Shaping an antibody Fv against a Sphingomonas STAS/SEC14 domain-containing protein

The surface this antibody covers runs from the target's N-terminal strand and the loop after it, across a helix bearing both charged and nonpolar side chains, to neighbouring loops. The target is a STAS/SEC14 domain-containing protein from Sphingomonas, and the binder is an Fv with a heavy chain (HC) and a light chain (LC). All structures and binding effects here are computed, so experiments might tell a different story.

The target sequence: MYDVSFDHDAQLLAIRWHRIFTPDEVVAYTRDVMRQFLAAHFRPGYRLMIDMSACGPQAQETLAALAQHMGPFPKASRIAIVAISAVLRGQVRRVMTQSYMRLFDDAAAARGWVVE

The starting Fv, our initial lead: VH: QVQLQESGPGLVKPSETLSLTCTVSGGSLRNQLWSWIRQPPGKGLEWIGYISSSKYSYYNPSLKSRVTISVDTAKNQFSLNLNSVTAADTAVYYCARPVYESRTGSTLYTTESVWGQGTPVTVSS VL: DIVMTQSPLSLPVTPGEPASMSCRSSQSLDNGYGFSVLDWYLQKPGQSPQLLIYLASDRASGVSDRFSGSGSGTNFTLKISRVEAEDVGVYYCMQRSTYPYTFGPGTKVDIK

Computed backbone of the complex, before any changes:
């Protein structure tokens, strides 16, 4: 469903989504990522990259679940999102209102920016 | 298979700097946190701090003014310097790597926590 | 700093029987996602500490399923279902919820 990795040298949490999530899968996903975050000794101020290039548009109930369950997650200092689908990019842009957040269509470019 | 070995002088005079090195074998310093912990004689454990190979570090506030942790990627080593030592700094010093997890699809990979054997340091004139 | 306490400080045991020890923190170690950021270590005589349990209940690689961790909030328990002679040593709990990381004073486990 997804890959999660931690790069302590870049302070980077990298997540790759292989497909879209259901609302119940969001709950399991957020708990699993938090477990690994705590095991990795990560702290607020880390860098976050989420590669959604394999994903299409998300259902509204999935977006609501993400907002609810990821809202309290420890805060990243930079967030890079990789998205290809035009509709998904539109969904992502609606929540990317701050300069520490950027949308990409290329994973190498996203990684280069987020670890600066 | 990763092994950690502390080295350095066992006796340090008061007011001088304690310098220890941890040599890592069987693995790379990259993508890991590297920690120092100490244990005074007959007492419990005290966390000193950690460093990454890119020199991102965090120190115990109780020691922050006197401690520096550094890394030498060419030698696959990380080091501890503790300035202005007193008898209270007498302890066994350990280097360690914490547990690490990552996920690839449905598989969760866990890298084990590893500690060195410890090196005793006495602060005495 | 979070103060950690452990009980009992000395725990005589008989091989083959269960054993239990507790750890307390001065403030909650829980996060909002159902995890308690508490680890358990064993220091056998003459050895360095080894990780047994992390995140209150997860066994480290290679650790026997005779060991189990439980608890949340400020109260945590480590259990040994069947004590073996090799389980002798000092058991430390450690919190990683708040910097600095702090250890408890240890529970010394010895054969009666």
């Amino acid at each position: 469903m997804y890959d999660v990795s931690f790069d302590h040298d870049a302070q980077l949490l990298a997540i790759r989504w292989h497909r879209i999530f259901t609302p119940d899968e969001v709950v399991a996903y957020t708990r699993d990522v938090m477990r690994q975050f705590l095991a990795a000794h990560f702290r607020p101020g880390y860098r976050l990259m989420i590669d959604m290039s394999a994903c299409g548009p998300q259902a509204q109930e999935t977006l609501a679940a993400l907002a609810q369950h990821m809202g309290p997650f420890p805060k990243a200092s930079r967030i890079a999102i990789v998205a290809i689908s035009a509709v998904l990019r539109g969904q992502v842009r609606r929540v990317m209102t701050q300069s520490y957040m950027r949308l990409f269509d290329d994973a190498a470019a996203a990684r280069g920016w987020v670890v600066e | 298979q990763v092994q950690l070995q502390e080295s350095g002088p066992g006796l340090v005079k008061p007011s001088e700097t304690l310098s220890l090195t941890c040599t890592v074998s069987g693995g790379s310093l990259r993508n890991q946190l590297w920690s120092w912990i100490r244990q005074p004689p007959g007492k419990g454990l005290e966390w000193i701090g950690y460093i990454s190979s890119s020199k991102y570090s965090y120190y115990n506030p109780s020691l922050k003014s006197r401690v520096t942790i550094s890394v030498d990627t060419a030698k696959n080593q990380f080091s501890l310097n503790l300035n202005s030592v007193t008898a209270a700094d007498t302890a066994v010093y350990y280097c360690a790597r914490p547990v690490y997890e990552s996920r690839t699809g449905s598989t969760l990979y866990t890298t084990e926590s590893v500690w060195g054997q410890g090196t005793p340091v006495t602060v005495s004139s | 700093d979070i103060v950690m306490t452990q009980s009992p400080l000395s725990l005589p045991v008989t091989p083959g029987e269960p054993a239990s020890m507790s750890c307390r923190s001065s403030q909650s170690l829980d996060n909002g996602y159902g995890f308690s950021v508490l680890d358990w270590y064993l220091q056998k005589p003459g050895q360095s500490p080894q990780l047994l349990i992390y995140l209150a209940s997860d066994r480290a690689s290679g650790v026997s399923d005779r060991f189990s961790g439980s608890g949340s909030g400020t109260n945590f328990t480590l259990k040994i279902s069947r004590v073996e002679a090799e389980d002798v040593g000092v058991y430390y709990c450690m919190q990683r919820s708040t910097y600095p990381y702090t250890f408890g004073p240890g529970t010394k486990v010895d054969i009666k």

Numbering is sequential along each chain and follows no antibody scheme. At the start, CDR-H1 and CDR-H2 gather around target H8 and D9, CDR-H3 reaches the strand at Y2 to V4, and the LC lies along the helix from T30 to L38.

Does HC Y58F+LC G34R outperform the starting design? No, it is predicted to underperform. Originally, HC Y58 only grazes target R43 and LC G34 only grazes target R31. The variant cannot be placed on the target with confidence. A new arginine near R31 might be repelled, but we cannot separate that from the loss of the tyrosine hydroxyl.

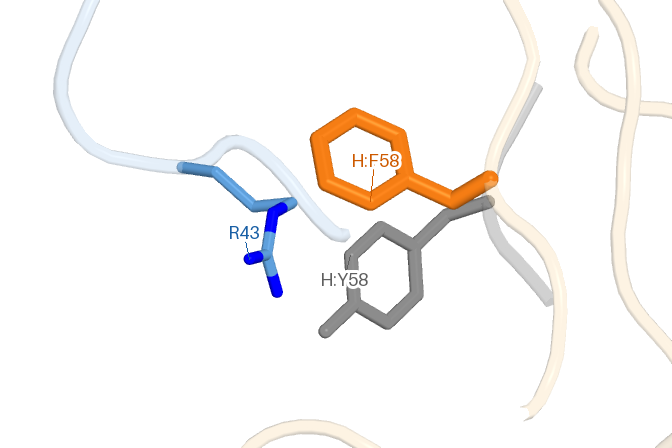
HC Y58F near target R43, with the old side chain gray, the new one orange and the target blue. Only one of the repeated predictions is pictured each time, with dashes for its possible hydrogen bonds; only those that persist from model to model count as bonds in the text.

Would HC S53A be a gain or a loss for binding? A predicted gain, and it becomes the current lead. In CDR-H2, serine hydrogen-bonds to target D9 through both backbone and side chain, while alanine keeps only the backbone bond. Perhaps the hydroxyl does not repay the cost of shedding its water, though the contacts alone do not explain the gain.

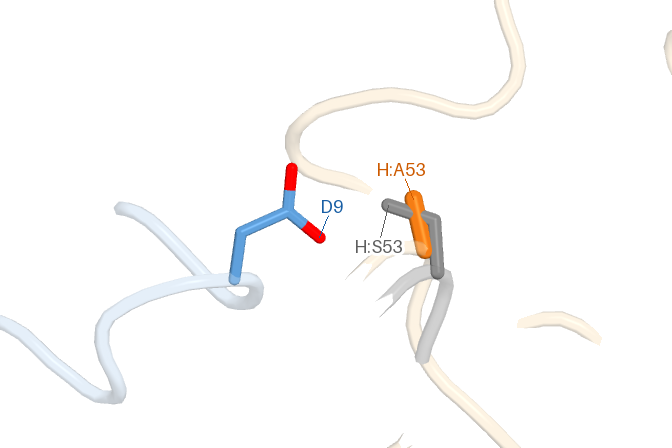
HC S53A beside target D9.

With HC S54G, does the binder become less sticky? No, it is predicted to hold about as well, so the lead stays. Glycine retains the backbone hydrogen bond to target D9 but gives up serine's packing and its bond to the D9 backbone. HC G105 also loses its bond to target Y2. New contacts may compensate, including HC S52 with the target H8 backbone and HC Y56 with target A10.

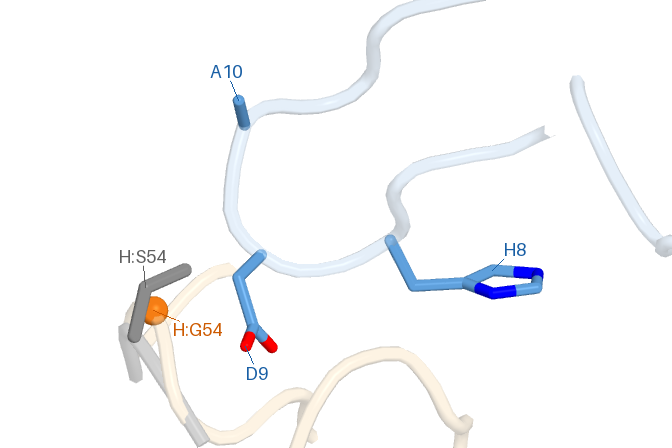
HC S54G with target H8, D9 and A10.

Can HC Y100R+LC Y101A beat the current lead? No, predicted binding is weaker. HC Y100 rests against target H8 and A40; arginine keeps touching H8 and hydrogen-bonds to it and to the F6 backbone. Meanwhile, alanine abandons the hydrogen bond and packing that LC Y101 offers target H41, and CDR-H3 loses contacts with target Y2 and Q36. Uncovering H41 is a plausible cost, but neither substitution is tested alone.

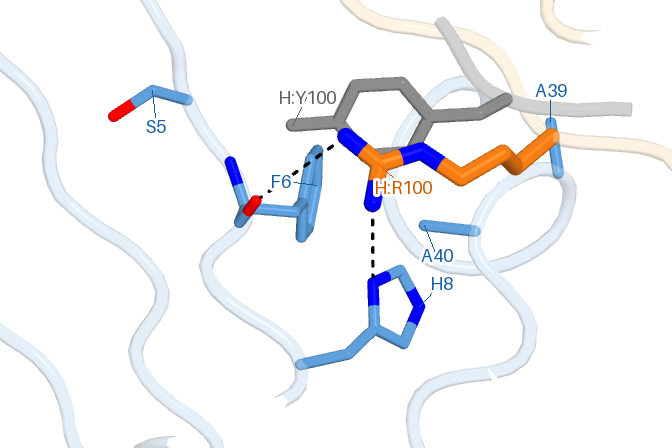
HC Y100R among target F6, H8, A39 and A40.

Is HC S54T a gain or a loss? A loss, in the prediction. Threonine still touches target D9 and bonds to its backbone, but the bond from the binder's own backbone disappears, and a new salt bridge from HC R30 to D9 does not rescue the design. Since glycine is tolerated here, the branched side chain may be crowding a tight turn.

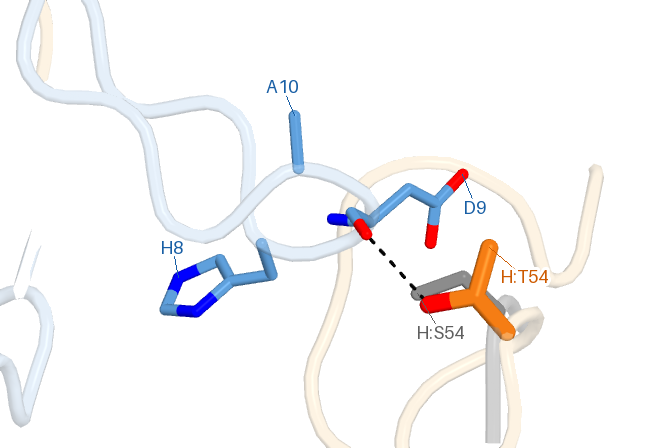
HC S54T with target H8, D9 and A10.

Does LC L55D loosen the binder's grip? No, the modelled grip is about the same, and the substitution is not kept. This CDR-L2 position trades a nonpolar contact with target L38 for a salt bridge to target R35. Other contacts shift in both directions. HC E101 and LC D58 already pair with R35 in the starting design, so another acid may have little to add.

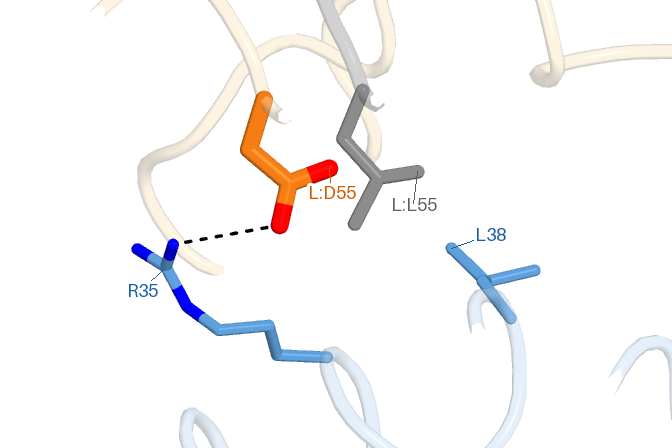
LC L55D beside target R35 and L38.

Does HC N31G outperform the current lead? Yes, it is predicted to bind better, and it joins HC S53A in the lead. Asparagine in CDR-H1 bonds to target D9 only through its backbone. Glycine keeps that bond and adds a backbone-to-backbone bond with target H8, although HC Y100 slips off H8. Glycine's flexibility probably lets the main chain settle closer to the target loop.

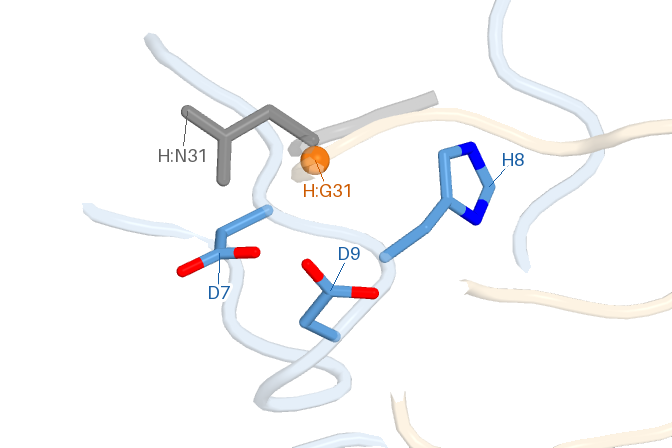
HC N31G alongside target D7, H8 and D9.

Would HC R103F+LC V37D help or hurt? It hurts badly in the prediction. In the lead, HC R103 lies against target Y2, pairs its backbone with V4 and forms a salt bridge to D32, while LC V37 touches target L38. No reliable pose emerges for the variant. Phenylalanine cannot supply the salt bridge and aspartate is a poor neighbour for leucine, so either could be responsible.

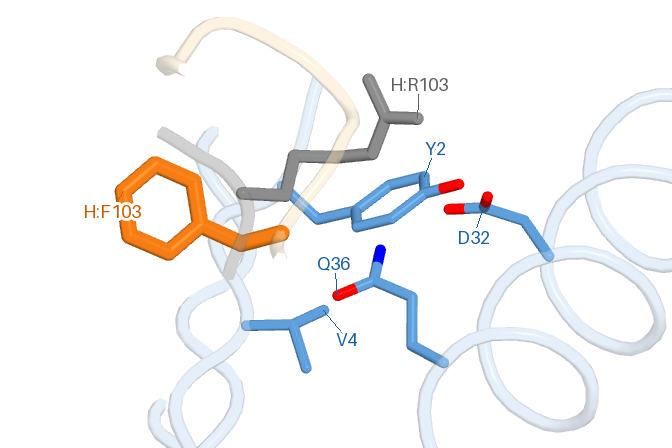
HC R103F among target Y2, V4, D32 and Q36.

With HC R103W+LC Y33H, is the binder less sticky? Yes, it is predicted to be far less so, and again its placement is uncertain. Tryptophan removes the charge that meets target D32. Histidine replaces a CDR-L1 tyrosine that nestles among target T30, M34, H69, P72 and F73 and bonds to the H69 and F73 backbones. Both designs that put an aromatic at HC 103 fare very poorly, which casts suspicion on that change without isolating it.

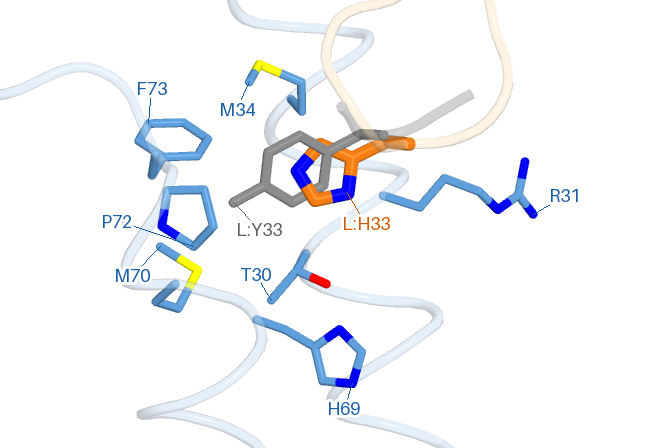
LC Y33H facing target T30, M34, H69, P72 and F73.

Does HC L33I+HC A53S surpass the current lead? No, predicted performance is on par, so leucine and alanine stay. Isoleucine touches target H8 and H41 just as leucine does, and serine restores its side-chain bond to target D9. Alanine was favored earlier, so isoleucine may offset a cost, or that preference may have faded with glycine at HC 31.

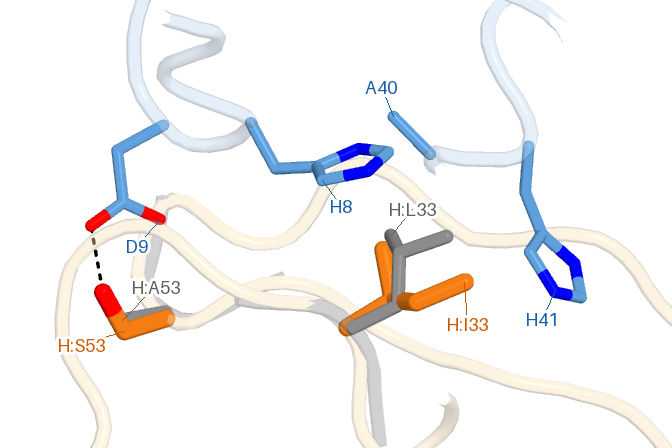
HC L33I and HC A53S with target H8, D9 and H41.

What about LC Y99E, gain or loss? A large predicted loss. The CDR-L3 tyrosine lies against target R43, and glutamate stays in contact and adds a salt bridge. Elsewhere, LC Y33 leaves target P72 and LC Y54 leaves target A39. An aromatic face may suit this arginine better than a carboxylate that must shed water, but the contacts do not fully account for so large a drop.

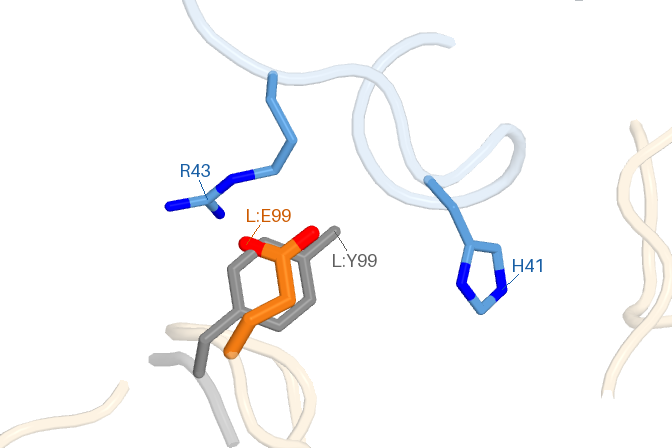
LC Y99E near target H41 and R43.

Does HC Y58R+HC T104R make the binder less sticky? No, it is predicted to become stickier, and both substitutions enter the lead. HC 58 has no lasting target contact before or after, and HC 104 only brushes target Y2 and D3 either way. The added contact lies elsewhere, between the LC S97 backbone and target R43. Longer-range attraction to acids such as D3 could contribute, but the contacts give no clear cause and neither arginine can claim the credit.

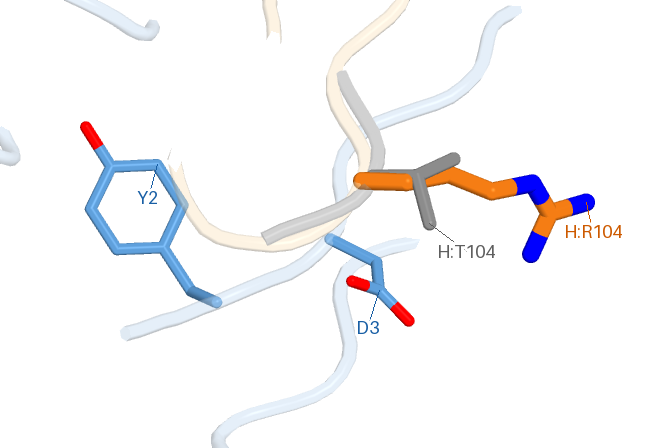
HC T104R near target Y2 and D3.

Is HC L33V+HC G105T an improvement on the current lead? No, its predicted binding is far weaker. The shorter valine still reaches target H8 but misses H41. Threonine loses glycine's backbone bonds to target Y2 and D3 and merely skims Y2. HC S52 also leaves target H8, and HC Y100 leaves target F6. Lost reach and a distorted CDR-H3 could both be at work.

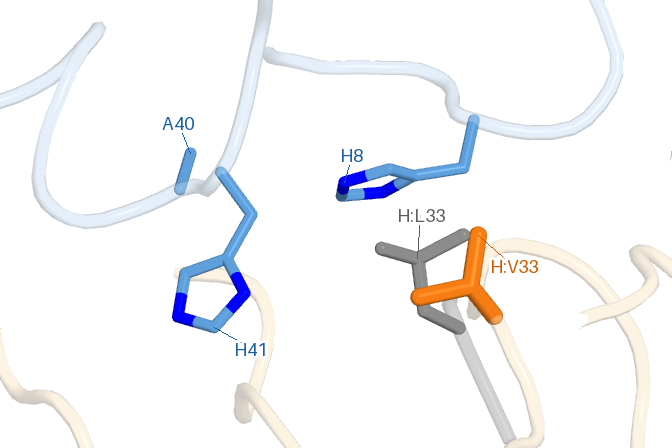
HC L33V with target H8, A40 and H41.

Would LC Y33N be a gain or a loss? Neither, by prediction, and tyrosine stays. Asparagine keeps only a contact with target M34, giving up T30, P72, F73 and the hydrogen bonds to R31, H69 and F73. LC N31 loses M34 as well. Evidently a well-connected residue can contribute little to modelled binding, which adds to the suspicion that HC R103W drove the earlier drop with LC Y33H.

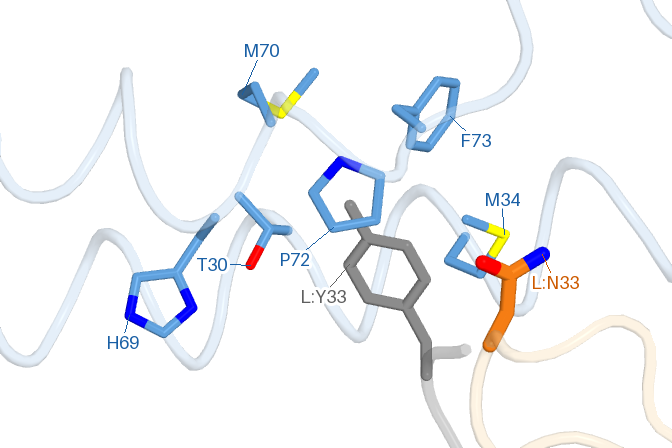
LC Y33N facing target T30, M34, H69, P72 and F73.

With HC S54D+LC F35Y, does the binder hold less tightly? Yes, far less in the prediction. Aspartate stays against target D9, bringing like charges together, and loses serine's bond to the D9 backbone. Tyrosine preserves phenylalanine's contacts with target M34, R35 and L38, but swaps packing against R31 for a bond to its backbone. Charge repulsion is the likelier culprit, though the pair is not separated.

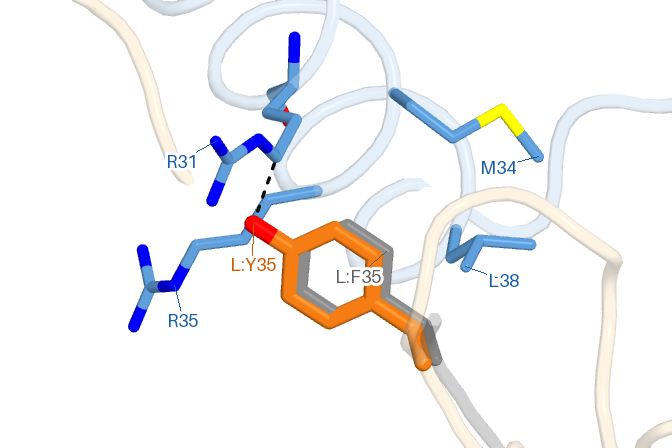
LC F35Y against target R31, M34, R35 and L38.

The best design overall is therefore HC N31G+HC S53A+HC Y58R+HC T104R, predicted to bind far better than the start and with a confidently modelled interface.

Its sequence: VH: QVQLQESGPGLVKPSETLSLTCTVSGGSLRGQLWSWIRQPPGKGLEWIGYISASKYSRYNPSLKSRVTISVDTAKNQFSLNLNSVTAADTAVYYCARPVYESRRGSTLYTTESVWGQGTPVTVSS VL: DIVMTQSPLSLPVTPGEPASMSCRSSQSLDNGYGFSVLDWYLQKPGQSPQLLIYLASDRASGVSDRFSGSGSGTNFTLKISRVEAEDVGVYYCMQRSTYPYTFGPGTKVDIK

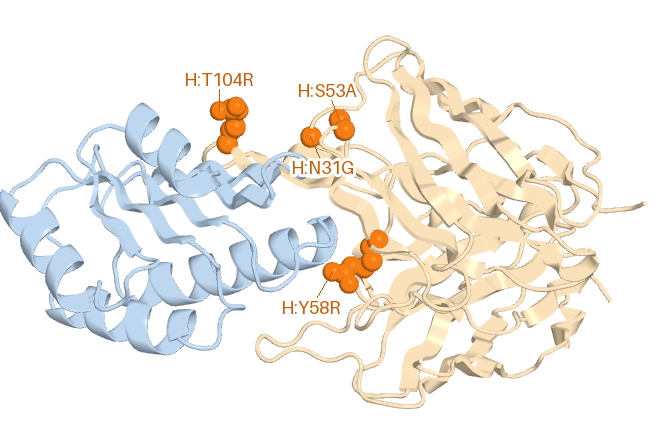
The final complex, with the target pale blue, the binder pale orange and side chains that differ from the start as orange spheres.

So what does this target want? Around target H8 and D9, the predictions favor small residues that let the backbone do the bonding: glycine at HC 31, alanine at HC 53 (with serine tolerated alongside HC L33I), and serine or glycine at HC 54. Branching at HC 54 is disfavored, and an acid there is suspect.

Along the target's first strand, they favor keeping HC R103, which pairs with D32, and HC G105, while H41 appears to want leucine or isoleucine at HC 33 and tyrosine at LC 101. The target helix is covered by nonpolar LC F35 and V37, with HC E101 and LC D58 meeting R35. These preferences rest on paired substitutions or contacts alone, and the arginines at HC 58 and 104 are likewise supported only together.

At target R43, the predictions clearly favor tyrosine over glutamate at LC 99, whereas LC 33 and LC 55 each tolerate a quite different side chain. Avoid trading packing for a salt bridge on the assumption that it must help, since neither such substitution improves predicted binding here.